# Antibody substitutions against immunity protein 8 of a polymorphic toxin system

The target was immunity protein 8 of a polymorphic toxin system from Burkholderiaceae, possibly a single domain of it.

Target sequence: MMKAVLKSVDTGSSVAFEAYWPEDQECFGVWLTVLIGPDDSEGGHYYQILVCTPEWIKKEYLHMGAAWGRHMLIVSSFDSDRIKSEINQYLEGCTGKDFGEIAQKVARIGAWEFEDYQS

Starting antibody Fv, numbered sequentially along each chain: VH: DVQLQESGPGLVKPSQSLSLTCSVTGYSITGGYRWNWIRQFPGNKLEWMGYINYRGNTVYNPSLKNRVSITRDTSKNQFFLKLNSVTAEDTARYYCTRGMFSLAYWGQGTLVTVSA VL: DIVMTQSQKFMSTSVGDRVSITCKASQNIGAQLAWYQQKPGQSPKLLIYSASDRLTGVPDRFTGSGSGTDFTLTINNMKSEDLADYFCQQVPTRPYTFGAGTKLELK

Predicted complex (target, then binder):
Amino acid sequence: MMKAVLKSVDTGSSVAFEAYWPEDQECFGVWLTVLIGPDDSEGGHYYQILVCTPEWIKKEYLHMGAAWGRHMLIVSSFDSDRIKSEINQYLEGCTGKDFGEIAQKVARIGAWEFEDYQS
Amino acid sequence: DVQLQESGPGLVKPSQSLSLTCSVTGYSITGGYRWNWIRQFPGNKLEWMGYINYRGNTVYNPSLKNRVSITRDTSKNQFFLKLNSVTAEDTARYYCTRGMFSLAYWGQGTLVTVSA
Amino acid sequence: DIVMTQSQKFMSTSVGDRVSITCKASQNIGAQLAWYQQKPGQSPKLLIYSASDRLTGVPDRFTGSGSGTDFTLTINNMKSEDLADYFCQQVPTRPYTFGAGTKLELK
Repeated sequence: MMKAVLKSVDTGSSVAFEAYWPEDQECFGVWLTVLIGPDDSEGGHYYQILVCTPEWIKKEYLHMGAAWGRHMLIVSSFDSDRIKSEINQYLEGCTGKDFGEIAQKVARIGAWEFEDYQS
Repeated sequence: DVQLQESGPGLVKPSQSLSLTCSVTGYSITGGYRWNWIRQFPGNKLEWMGYINYRGNTVYNPSLKNRVSITRDTSKNQFFLKLNSVTAEDTARYYCTRGMFSLAYWGQGTLVTVSA
Repeated sequence: DIVMTQSQKFMSTSVGDRVSITCKASQNIGAQLAWYQQKPGQSPKLLIYSASDRLTGVPDRFTGSGSGTDFTLTINNMKSEDLADYFCQQVPTRPYTFGAGTKLELK
């Protein structure tokens, strides 16, 4: 059984995740791009996870009255260690016989790079 | 079904600006991903020019020395390329693309010739 | 900038052959490499991502391998519709960079 592991976190900018700080730690929304793949190989898939706070959701995300809450990690304030811990905790249950099974489980919390691809 | 389509003038004079539009259907440009401009020179060399992401943040190839600007109009679901101070070396086929890193959706490309 | 080198600009092949196209990165990129196919008059088409994963709809005769700096796209049982230019692209580091391409031609 393959197990999913977090291999990298990217902010989408030139700022490394370890150096990233929102201006307001209690009002922010940031899409993180995460590389998640099997524990026994270098490969992986990219997913996006929207890490955000309730104040940001109300102020910035819901300005049109309604929005789907897909692929969100909702936190009370910014804490990079807590964000990684929450992702890793979910990944502990992401096992499968192949990449396809793992990817389906991870896609419940993150937007897979090719989730809407049509050949 | 996601589709991208480039449009704009096919001929631009040296020292002027090149302006292109990418029209997107089947997906909102604010819904995710990075919205890139790629060009392909005579001889097939591909160059990534930059992107505008779903939030409107831009990242540019440093090789373009601040000549490049990428903007968007979310109400029309379009994003734009502007390249200033063009020369004959900017003659290429220009593509708009969607992806996070690997580029699964491409427009058909538009040829832009820079000539007096 | 990470330089992507495809040392073979042209490759002559025949229908039914096994063909291997190589790509070398100037520094370690892990497994974060994509392969594209481009036929005359068409845009590039993504075939392989993460060095070895086929995008949906890509025939299984296309296989990708490698990690670190050395990567290979292999076409088993070459077909006439596989005659095209092939490009590699590194994905972890901006600016995103491509190899110069390898053109497959009939012998």

All structures and binding effects here came from computational prediction, not from experiments.

## Round 1: light threonine 56 to tryptophan

This substitution brought a large predicted loss. Thr56, in CDR-L2, had rested against target Tyr117, and the variant could not be placed on the target with confidence. The bulky indole may not have fitted there.

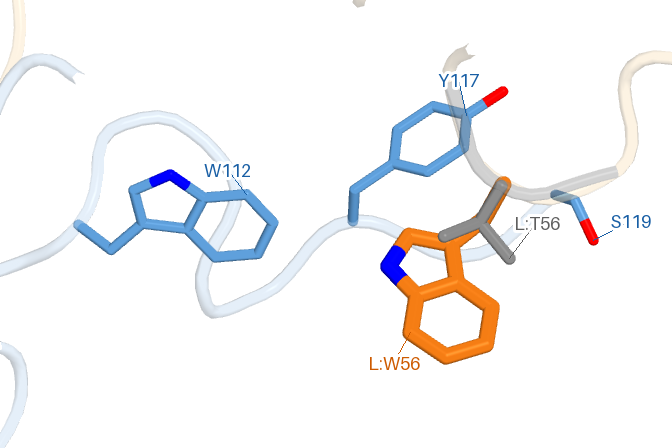
Light threonine 56 to tryptophan, overlaid on the earlier pose near target Tyr117, with the old side chain gray, the new one orange and the target blue. Each close-up shows one of several predicted models, with close polar atoms joined by dashes; a bond that most other predictions lack is treated as absent in the text.

## Round 2: heavy arginine 98 to histidine, light serine 50 to leucine

The pair was predicted to impair binding severely. Heavy Arg98 had formed a salt bridge with target Asp116, and light Ser50 a hydrogen bond to the target's Gly44 backbone. No reliable complex emerged. Histidine is mostly uncharged and leucine lacks a hydroxyl, so either could have been responsible.

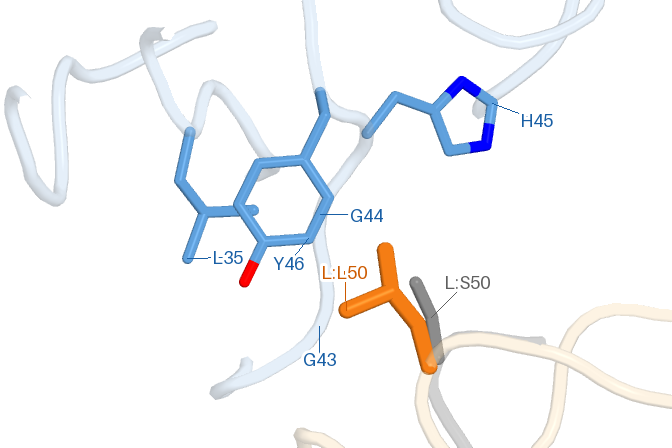
Light serine 50 to leucine, overlaid on the earlier pose near target Gly44 and His45.

## Round 3: heavy arginine 98 to proline, heavy serine 102 to alanine, light tyrosine 49 to proline

Together these were predicted to be very damaging, and the binding mode became uncertain. Previously, heavy Arg98 had paired with target Asp116, the heavy Ser102 backbone had bonded to target Glu113, and light Tyr49 had lain against target Phe114. The prolines may also have distorted the backbone.

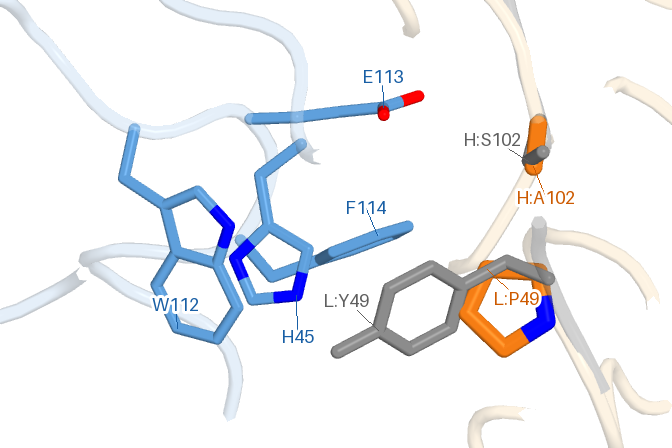
Light tyrosine 49 to proline and heavy serine 102 to alanine, overlaid on the earlier pose near target Glu113 and Phe114.

## Round 4: light tyrosine 49 to aspartate

Predicted binding fell sharply. Framework residue Tyr49 had covered target Phe114, whereas the variant found no dependable orientation. A short, charged side chain was probably a poor neighbor for that hydrophobic ring.

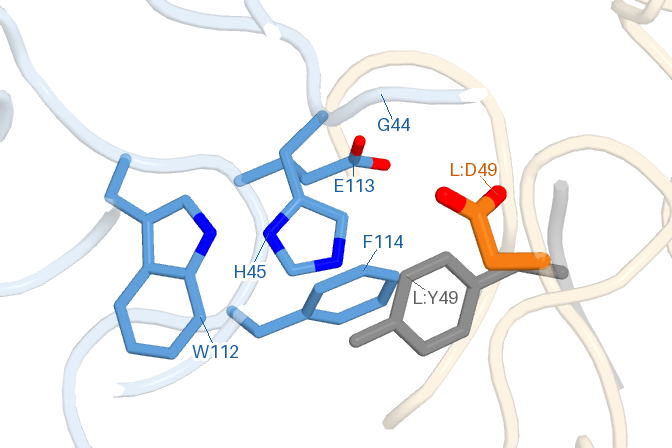
Light tyrosine 49 to aspartate near target Trp112 and Phe114.

## Round 5: heavy arginine 34 to lysine, phenylalanine 101 to tryptophan and serine 102 to arginine

A large predicted loss followed. Arg34 had formed a salt bridge with target Asp10, Phe101 had nestled against target Thr33 and Tyr46, and the backbones of Phe101 and Ser102 had bonded to target Glu113. The new arrangement was unresolved; enlarging two adjacent CDR-H3 residues may have crowded the interface.

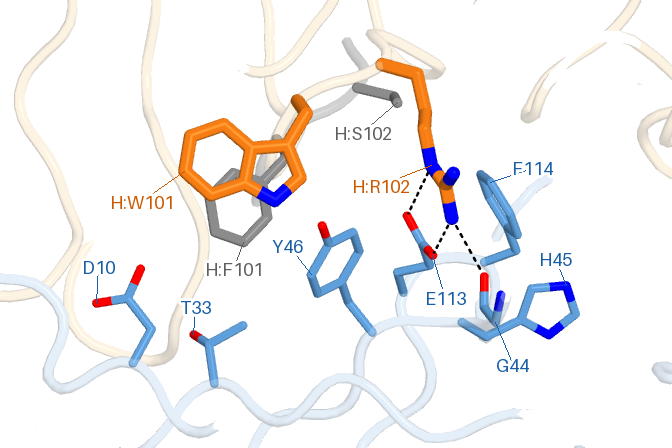
Heavy phenylalanine 101 to tryptophan and serine 102 to arginine near target Tyr46 and Glu113.

## Round 6: heavy methionine 100 to leucine

Leucine was predicted to improve binding, and this became the best design so far. Like methionine, it touched target Gln48 and Glu113, while heavy Ser102 gained contact with target Phe114. The less flexible side chain may have steadied CDR-H3.

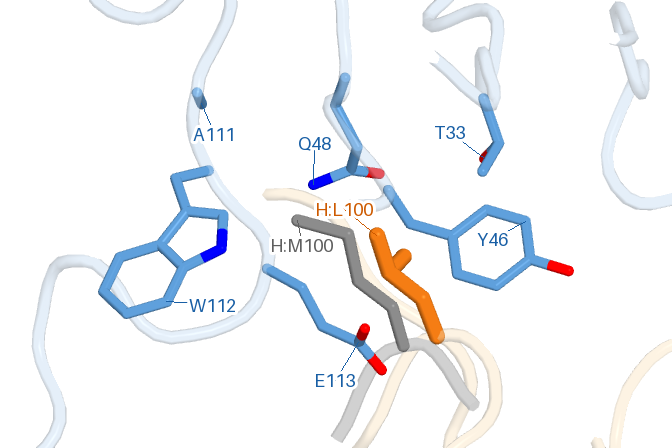
Heavy methionine 100 to leucine near target Gln48 and Glu113.

## Round 7: light tyrosine 49 to histidine and threonine 56 to tryptophan

This combination was predicted to be highly damaging. Tyr49 had contacted target His45, Trp112 and Phe114, and Thr56 target Tyr117, but the variant had no trustworthy fit. Since Trp56 alone had done similar harm, the round said little about histidine.

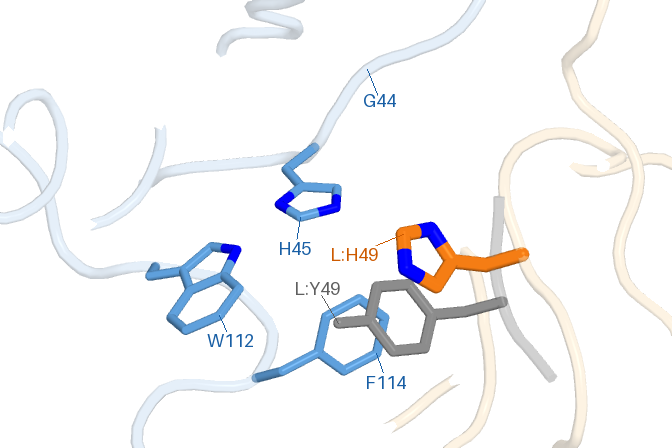
Light tyrosine 49 to histidine near target His45, Trp112 and Phe114.

## Round 8: heavy arginine 55 to asparagine, light glutamine 32 to glutamate

The result was a large predicted gain, and both substitutions were carried forward. Heavy Arg55 had bonded to the target's Gly29 backbone, while asparagine made no lasting contact. Light Gln32 had leaned on target Leu35 and Tyr46; glutamate kept only Tyr46, but hydrogen-bonded to it. A carboxylate is a good acceptor for a tyrosine hydroxyl, though neither substitution was tested alone.

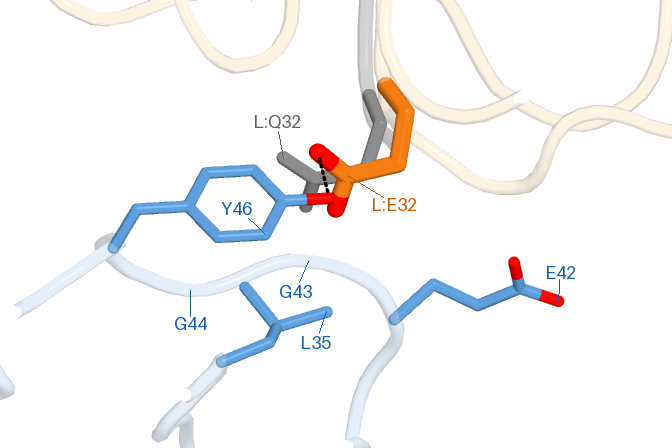
Light glutamine 32 to glutamate near target Leu35 and Tyr46.

## Round 9: heavy tyrosine 33 to valine, arginine 98 to tyrosine and tyrosine 105 to arginine

These were predicted to impair binding greatly. Val33 lost tyrosine's hydrogen bonds to target Gln48 and Glu113, and Tyr98 lost the salt bridge to target Asp116. Arg105 stayed against target Tyr117 but traded bonds to Asp116 for one to the Gln118 backbone. Stripping Asp116 of both partners plausibly contributed.

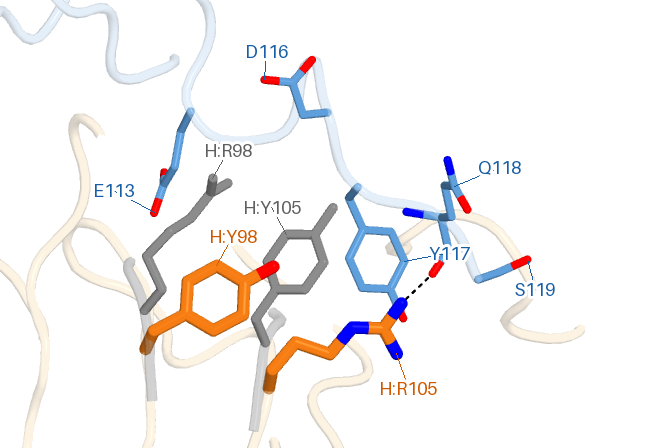
Heavy tyrosine 105 to arginine and arginine 98 to tyrosine near target Asp116, Tyr117 and Gln118.

## Round 10: heavy tyrosine 51 to tryptophan, heavy tyrosine 105 to tryptophan, light tyrosine 49 to leucine

The set produced a predicted loss. Heavy Trp51 still touched target Gly12 but no longer bonded to its backbone. Heavy Trp105 gained target Phe114 while giving up hydrogen bonds to Asp116, and light Leu49 kept target Phe114 but swapped Trp112 for His45. Light Arg94 also lost a salt bridge to target Asp10. The new packing apparently did not repay the missing polar contacts.

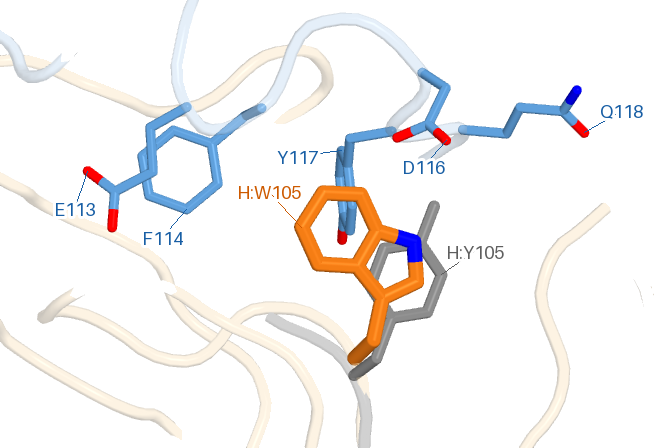
Heavy tyrosine 105 to tryptophan near target Phe114, Asp116 and Tyr117.

## Round 11: heavy tyrosine 33 to serine

Serine was predicted to be damaging. It preserved the backbone bond to target Gln48 but not tyrosine's bond to the Glu113 backbone, and heavy Phe101 lost its own bond to Glu113. The hydroxyl probably needed the ring's reach.

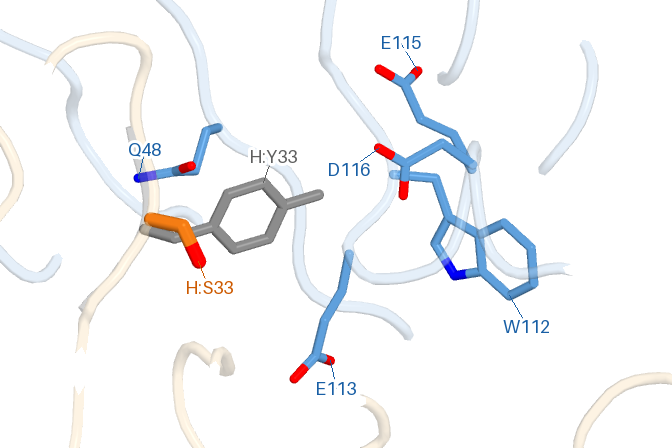
Heavy tyrosine 33 to serine near target Gln48 and Glu113.

## Round 12: heavy glycine 32 to arginine, asparagine 53 to threonine and phenylalanine 101 to arginine

This trio was predicted to be advantageous and became the best design so far. Where Gly32 had only grazed target Trp31 and Gln48, arginine lay against both, hydrogen-bonded to Gln48 and formed a salt bridge with Glu115. Thr53 kept asparagine's contact with target Gly12, minus the hydrogen bond.

Arg101 gave up phenylalanine's contact with target Thr33 but held on to Tyr46 and Glu113, adding a hydrogen bond to Tyr46 and a salt bridge to Asp10. Positive charge likely suited this acidic surface, although the individual contributions remained unknown.

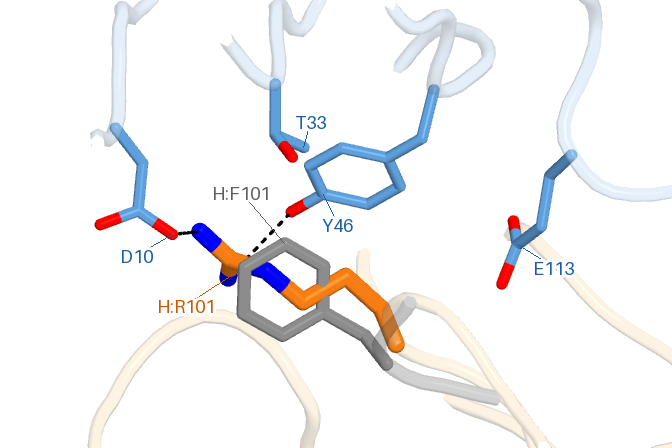
Heavy phenylalanine 101 to arginine near target Asp10, Tyr46 and Glu113.

## Round 13: light glycine 30 to lysine

Lysine was predicted to be tolerated, with no real gain, and was not kept. It lay against target Glu42, which glycine had scarcely reached, but formed no salt bridge.

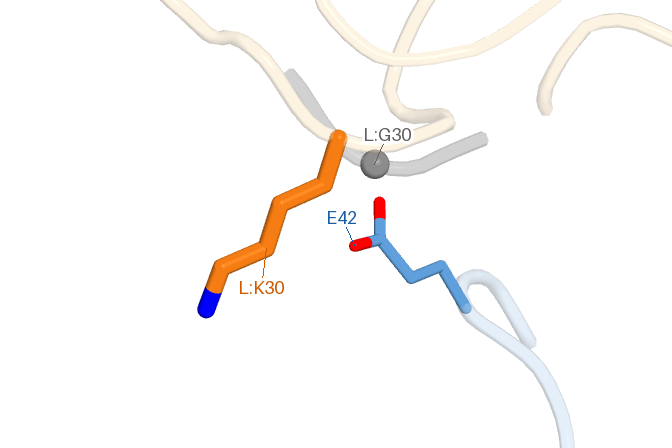
Light glycine 30 to lysine near target Glu42.

## Round 14: heavy tyrosine 105 to tryptophan, light glutamate 32 to valine

Predicted binding was essentially unchanged, so neither substitution was adopted. Heavy Trp105 spread from target Tyr117 onto Phe114 and Asp116, losing a bond to the Gln118 backbone. Light Val32 still touched target Tyr46 but lost Leu35 and the hydrogen bonds to Gly44 and Tyr46. Gains and losses may have cancelled.

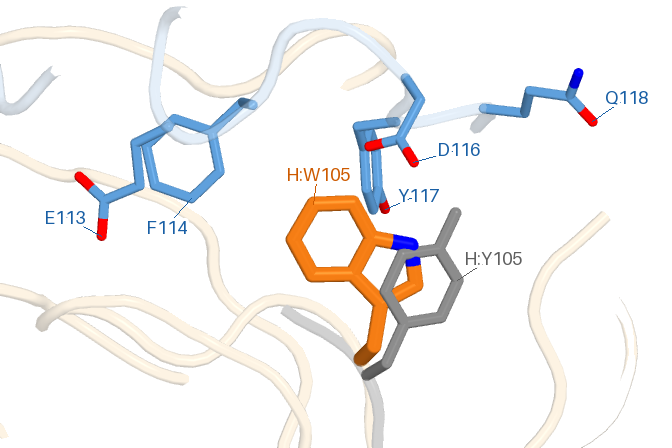
Heavy tyrosine 105 to tryptophan near target Phe114, Asp116 and Tyr117.

## What the predictions favored

The best design overall combined the substitutions from rounds 6, 8 and 12, a large predicted gain over the start with a confidently modelled interface.

Final sequence: VH: DVQLQESGPGLVKPSQSLSLTCSVTGYSITGRYRWNWIRQFPGNKLEWMGYITYNGNTVYNPSLKNRVSITRDTSKNQFFLKLNSVTAEDTARYYCTRGLRSLAYWGQGTLVTVSA VL: DIVMTQSQKFMSTSVGDRVSITCKASQNIGAELAWYQQKPGQSPKLLIYSASDRLTGVPDRFTGSGSGTDFTLTINNMKSEDLADYFCQQVPTRPYTFGAGTKLELK

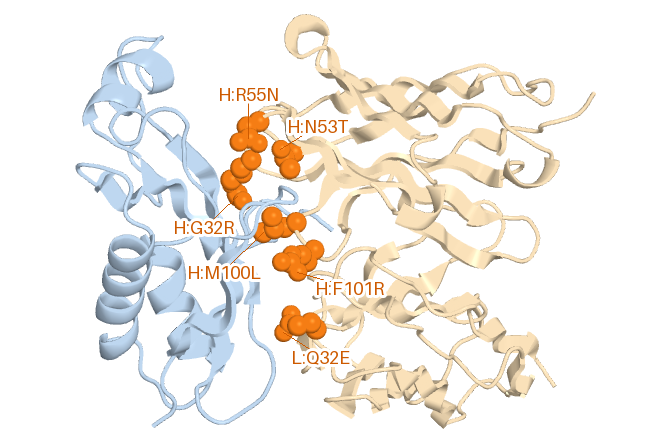
The final complex, with the target pale blue, the binder pale orange and substituted side chains as orange spheres.

The predictions favored arginines facing the target's acidic residues: heavy Arg34, heavy Arg101 and light Arg94 at Asp10, heavy Arg32 at Glu115, and heavy Arg98 at Asp116. Around target Glu113, they preferred tyrosine at heavy 33 and leucine at heavy 100, with backbone hydrogen bonds from heavy 101 and 102. Light Glu32 suited target Tyr46, though it did not appear essential.

Target Phe114 and Tyr117 called for close packing, supplied by light Leu46, Tyr49, Leu55 and Thr56 and heavy Ala104 and Tyr105. The clearest things to avoid were aspartate at light 49, tryptophan at light 56 and serine at heavy 33. Replacing heavy Arg98 always accompanied a large predicted loss, though it was never tried alone.